Client: The target is the RVT_3 domain-containing protein from Cephalotus follicularis: MPGEGKLNYDGAVYRNGSCSEAGWVFRDCEDVFIAATNLRIVPQKDPPTTEALAIYYGILRGKRRGYHCLIVESDAWVIVEAIKNSDPCAAAYGNIIDDIRELKMEFEICVFRYISKEDNNLAHITTSFVKESIVE

The starting minibinder is: DSSNLEKILKKIKEVVKSFADKGFARKPFKLQSENGNTFELTVELRRNKDDNEYLISIEFENESGSFSDDEDVKKLLKFLLDKLLKLL

Consultant: Every structure and binding outcome here is computed, not measured.

Client: The first mutant has D50K, K78S and L81N. What do the original binder residues touch?

Consultant: Asp50 has no lasting contact, while Lys78 rests on target Ile125 and Leu81 on target Asn38 and Phe129. The mutant comes out behind in the prediction. Ser78 only grazes Ile125, and Asn81 keeps Phe129 and hydrogen-bonds to the target's Ser128 backbone but leaves Asn38. Shorter or more polar side chains may cover this surface less well, though the changes cannot be separated here.

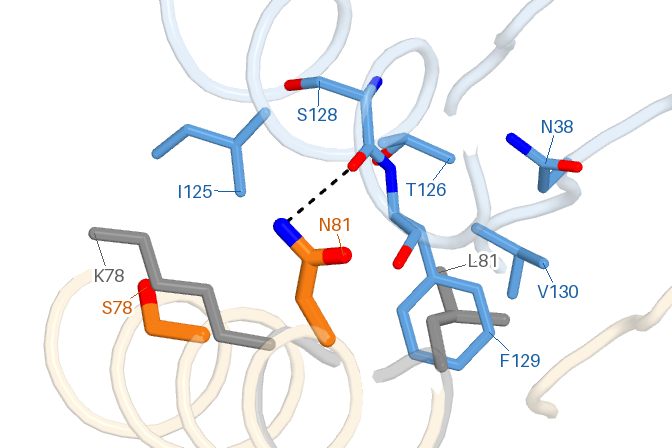
L81N and K78S near target Asn38, Ile125, Ser128 and Phe129, with old side chains gray, new ones orange and target residues blue. Each close-up shows one of several predicted models, with close polar atoms joined by dashes; the text goes by what most predictions agree on, which may be fewer bonds.

Client: What about L81N alone, replacing that leucine against target Asn38 and Phe129?

Consultant: It also comes out behind in the prediction. Asn81 touches only Phe129, and the binder's Lys74 and Lys78 lose contact with target Leu122 and Ile125, respectively. A hydrophobic side chain at 81 probably helps seat the binder's second helix.

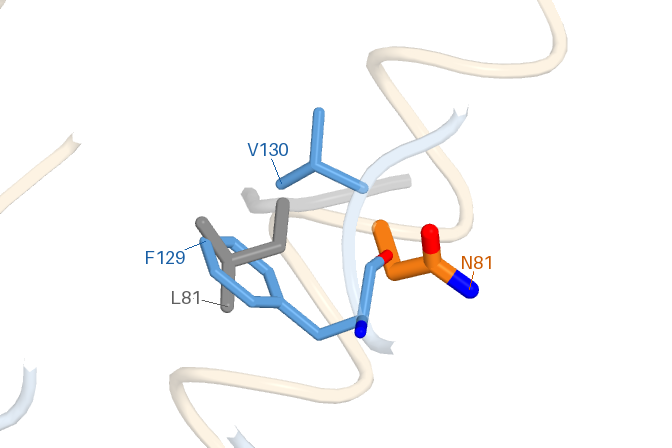
L81N beside target Phe129 and Val130, with the old binder laid onto the new pose.

Client: And Y54L, K74L and D82Y together?

Consultant: Binder Tyr54 lies against target Val42 and pairs with its backbone. Lys74 hydrogen-bonds to target Asn121 and leans on Leu122 and Ile125; Asp82 has no regular partner. The prediction puts this mutant about level. Leu54 keeps both Val42 interactions, Tyr82 finds no partner, and Leu74 gives up the hydrogen bond while adding target Thr126. Extra packing may offset the lost bond.

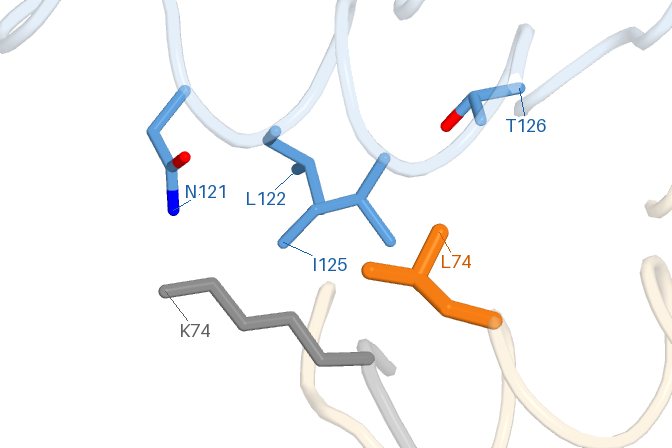
K74L among target Asn121, Leu122, Ile125 and Thr126.

Client: Suppose that lysine, next to target Asn121, Leu122 and Ile125, takes the single change K74F.

Consultant: Predicted binding stays about the same. The ring keeps Leu122 and Ile125 and reaches target Val25 and Ala36, but the pose shifts and several contacts disappear, including binder Val73 with Leu122. The patch seems to accept hydrophobic groups without rewarding bulk.

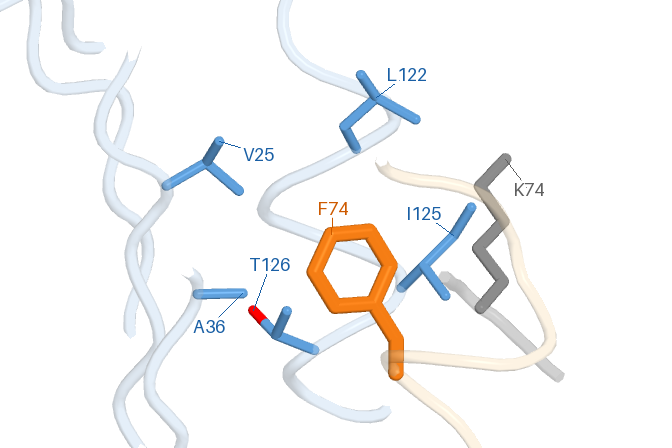
K74F near target Val25, Ala36, Leu122 and Ile125, with the old binder laid onto the new pose.

Client: How does I56L do?

Consultant: Ile56, in the binder's third strand, pairs with the backbone of target Arg40 and also nestles against that residue. Leucine comes out behind in the prediction. Both interactions survive, so the local contacts don't explain it. Farther away, binder Lys74 loses target Asn121 and Leu122; perhaps leucine's different branching disturbs how strand and helix fit together.

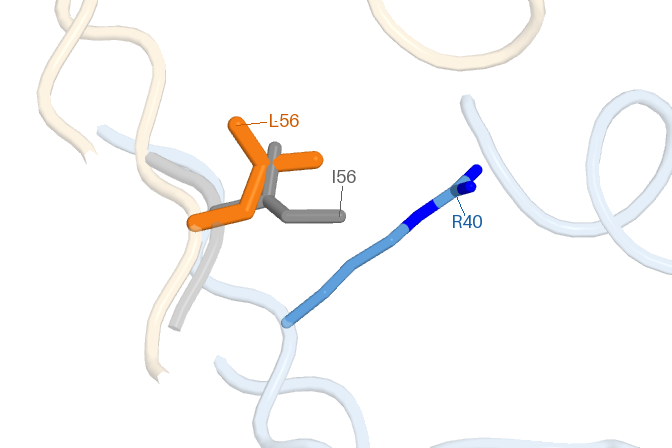
I56L next to target Arg40.

Client: What happens with E61M, L81R and K86Q?

Consultant: Binder Glu61 touches target Ala35 and forms a salt bridge with Arg65. Leu81 sits on target Asn38 and Phe129, and Lys86 is unengaged. In the prediction, the trio comes out behind. Met61 merely brushes the target, Arg81 trades Asn38 for Ser128, and Gln86 stays free. Losing the salt bridge or putting a charge at 81 could each be responsible.

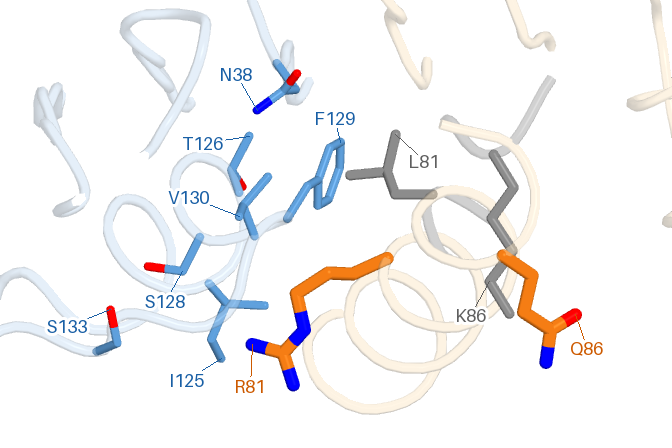
L81R and K86Q, shown with target Asn38, Ser128 and Phe129.

Client: Binder Leu55 lies against target Leu39, Ile41 and Tyr57. What does L55H do?

Consultant: It comes out ahead in the prediction and becomes the working design. His55 touches the same residues, so the contacts alone don't account for the gain. Its flat, partly polar ring may fit better beside Tyr57.

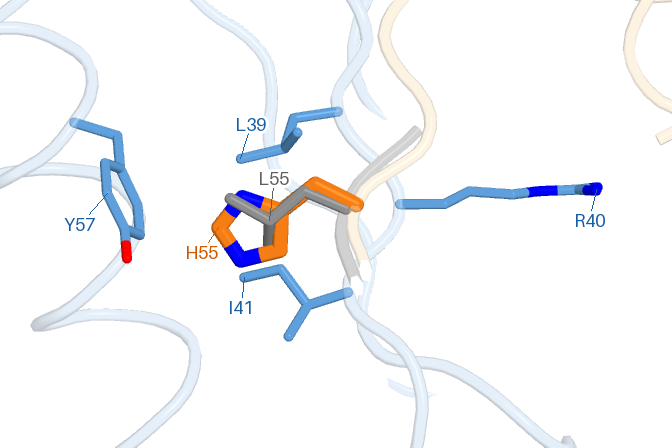
L55H against target Leu39, Ile41 and Tyr57.

Client: With His55 in place, what about Y54I, N62D and L85M?

Consultant: Binder Tyr54 pairs with and covers target Val42. Asn62 contacts target Phe33 and Ile34, hydrogen-bonding to both backbones. Leu85 touches target Asn38, Arg40 and Phe129, with a backbone hydrogen bond to Arg40. The mutant comes out roughly even with the working design in the prediction. Ile54 and Asp62 retain their backbone pairing despite losing other contacts, while Met85 keeps its neighbors but not the hydrogen bond. The preserved pairing may be what matters most.

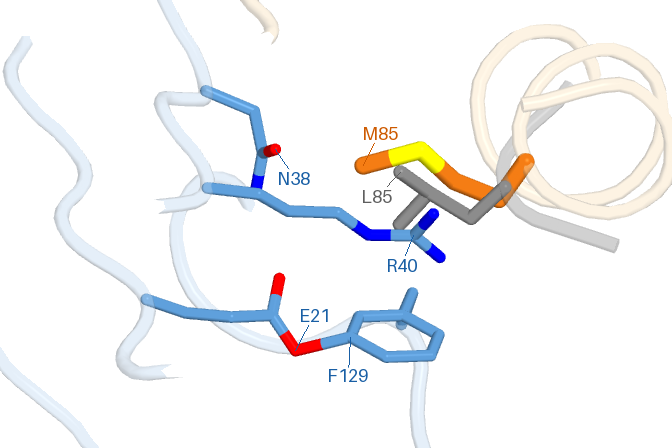
L85M near target Asn38, Arg40 and Phe129.

Client: And I56V, where the working design's isoleucine now shows only backbone pairing with target Arg40?

Consultant: The prediction is essentially unchanged. Val56 keeps that pairing, although binder Leu85 slips off target Phe129. Valine branches close to the backbone as isoleucine does, and the missing carbon appears dispensable.

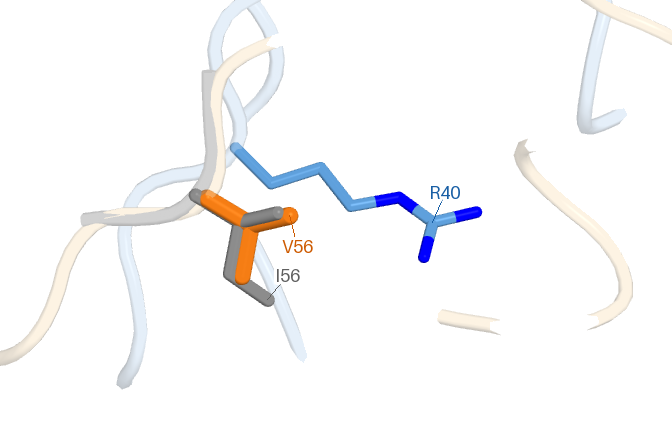
I56V beside target Arg40.

Client: Binder Asn48, in the second strand, just grazes target Tyr57. Does N48D matter?

Consultant: It comes out level in the prediction. Asp48 makes no lasting contact, which suggests the original touch contributes little.

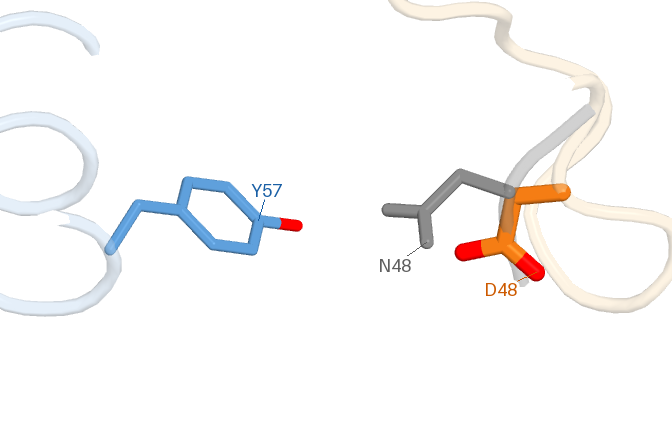
N48D and target Tyr57.

Client: How about K49F, E59W and V73A?

Consultant: Binder Lys49 sits in a loop without a target partner. Glu59 hydrogen-bonds to target Thr37 and forms salt bridges with Arg61 and Arg65, while Val73 rests on target Phe33 and Leu122. This mutant comes out far behind in the prediction. Trp59 spreads over target Phe26, Ala35, Thr37 and both arginines but cannot balance their charge. Phe49 and Ala73 have no firm contact, and other helix contacts fall away. Lost charge pairing and lost packing are both plausible causes.

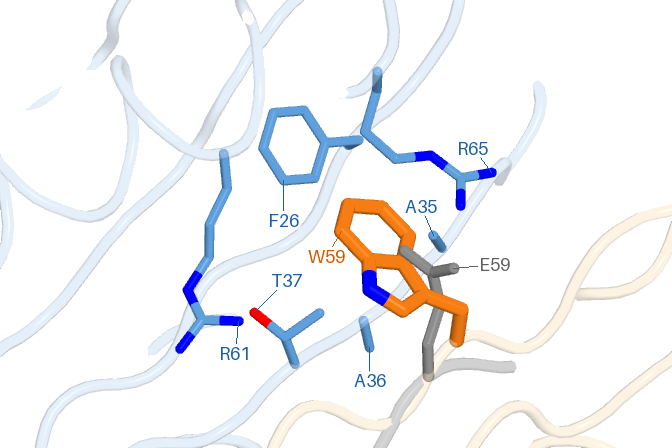
E59W near target Phe26, Ala35, Thr37, Arg61 and Arg65, with the old binder laid onto the new pose.

Client: What of E53R, L77V and D82N?

Consultant: Binder Glu53 touches target Ile41 and forms a salt bridge with Lys45. Leu77 contacts target Ala36 and Leu122, and Asp82 now leans on target Phe129. The prediction leaves the combination far behind. Arg53 meets target Pro43 but puts a positive charge near Lys45, Val77 exchanges its partners for target Thr126, and Asn82 loses contact. Repulsion is a likely contributor, though no single change is isolated.

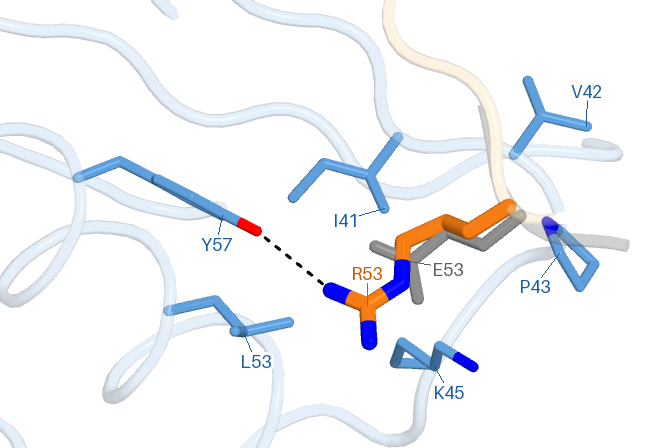
E53R near target Ile41, Pro43 and Lys45.

Client: Binder Tyr54 both covers target Val42 and pairs with its backbone. What does Y54Q do?

Consultant: It comes out neither ahead nor behind in the prediction. Gln54 keeps only the backbone pairing. With leucine and isoleucine also appearing in level mutants, the main chain seems to do the work here.

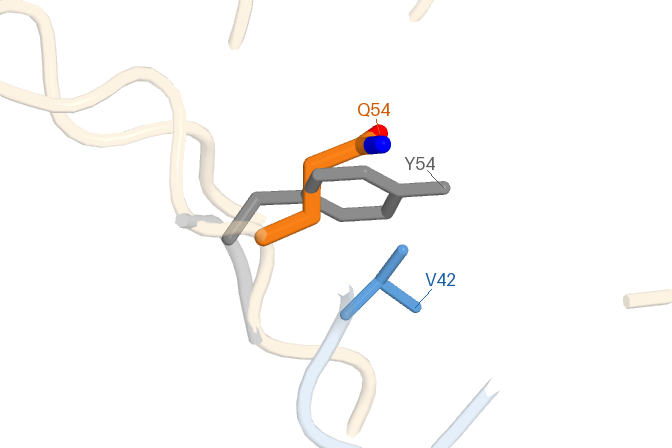
Y54Q beside target Val42.

Client: And L85E, replacing the binder leucine that touches target Asn38, Arg40 and Phe129?

Consultant: The two designs are about even in the prediction. Glu85 forms a salt bridge with Arg40 and touches Phe129, but loses Asn38 and its backbone hydrogen bond to Arg40. Charge pairing may compensate at a site that offers both charged and hydrophobic partners.

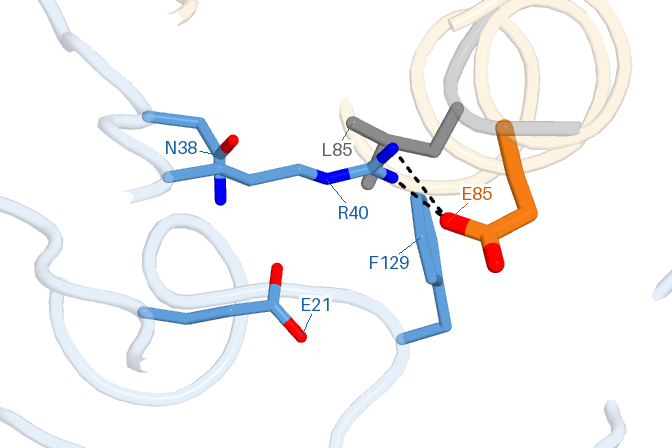
L85E near target Asn38, Arg40 and Phe129.

Client: What do N52L, E61N and D70Y give?

Consultant: Binder Asn52 skims target Val42 and Pro43. Glu61 touches target Ala35 and forms a salt bridge with Arg65, and Asp70 forms one with target Arg27. The mutant comes out far behind in the prediction and adopts a different pose. Leu52 pairs with the Val42 backbone, Asn61 loses contact, and Tyr70 lies on target Leu122 and Ile125. The lost salt bridges may have helped orient the binder, but their separate roles are unresolved.

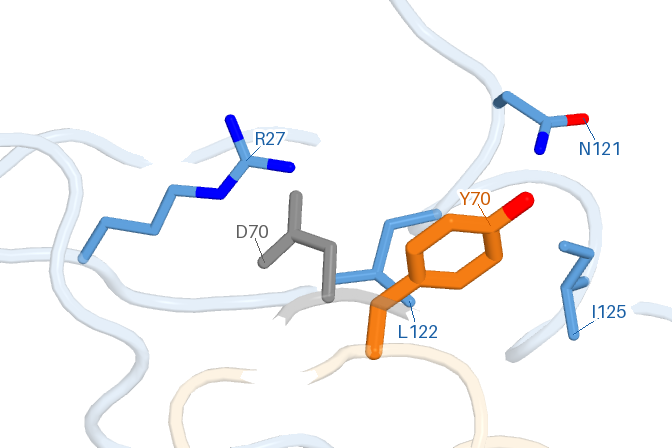
D70Y with target Arg27, Asn121, Leu122 and Ile125.

Client: What about I56A, K74M and K78S?

Consultant: Binder Ile56 pairs with the target's Arg40 backbone, Lys74 hydrogen-bonds to target Asn121, and both lysines rest on target Ile125. The mutant comes out ahead in the prediction and becomes the working design. Ala56 keeps the pairing, Met74 lies across target Leu122 and Ile125, and Ser78 only brushes Ile125. The pose shifts: binder Ser57 gains target Leu39 and binder Phe60 gains target Phe33, while binder Leu77 leaves Leu122.

Smaller side chains and a flexible hydrophobic methionine may let the binder settle better. No change earns the credit alone: leucine and phenylalanine at 74 appear in level mutants, and K78S also appears in one that falls behind.

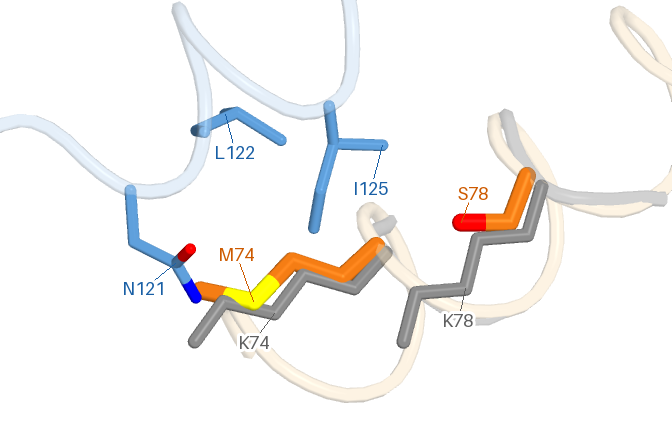
K74M and K78S near target Asn121, Leu122 and Ile125.

Client: Which design is best overall?

Consultant: That one, carrying L55H, I56A, K74M and K78S. It comes out ahead of the start in the prediction, with a confidently modelled interface: DSSNLEKILKKIKEVVKSFADKGFARKPFKLQSENGNTFELTVELRRNKDDNEYHASIEFENESGSFSDDEDVMKLLSFLLDKLLKLL

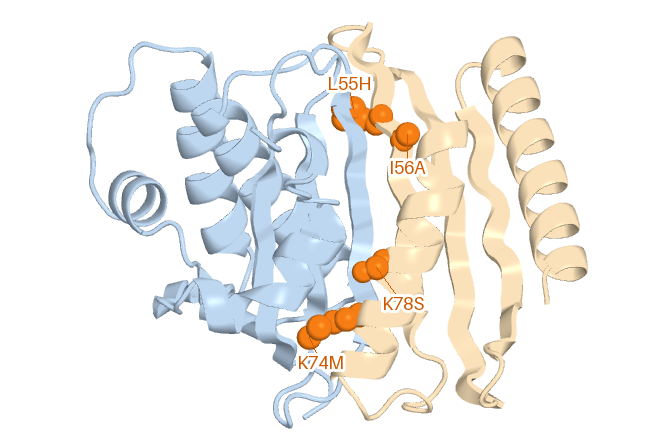
The whole final complex, with the target pale blue, the binder pale orange and side chains that differ from the start as orange spheres.

Client: So what does this target want from a binder?

Consultant: The predictions favor a strand that pairs through binder positions 54, 56, 58, 60 and 62 with target Val42, Arg40, Asn38, Ala36 and Ile34. Position 54 tolerates varied side chains. Position 56 accepts isoleucine, valine or, in combination, alanine, while leucine fares worse. At 55, histidine is preferred to leucine against target Leu39, Ile41 and Tyr57.

They also favor acids facing the target's positive charges: binder Glu53 by Lys45, Glu59 by Arg61 and Arg65, Glu61 by Arg65, and Asp70 by Arg27. Every mutant removing one falls behind, though always alongside other changes.

On the helix, the favored design places hydrophobic Val73, Met74, Leu77 and Leu81 against target Phe33, Leu122, Ile125, Thr126 and Asn38, while position 85 is more forgiving. The predictions argue against asparagine at 81 and, less directly, against arginine there, smaller side chains at 73 and 77, or a positive charge facing target Lys45.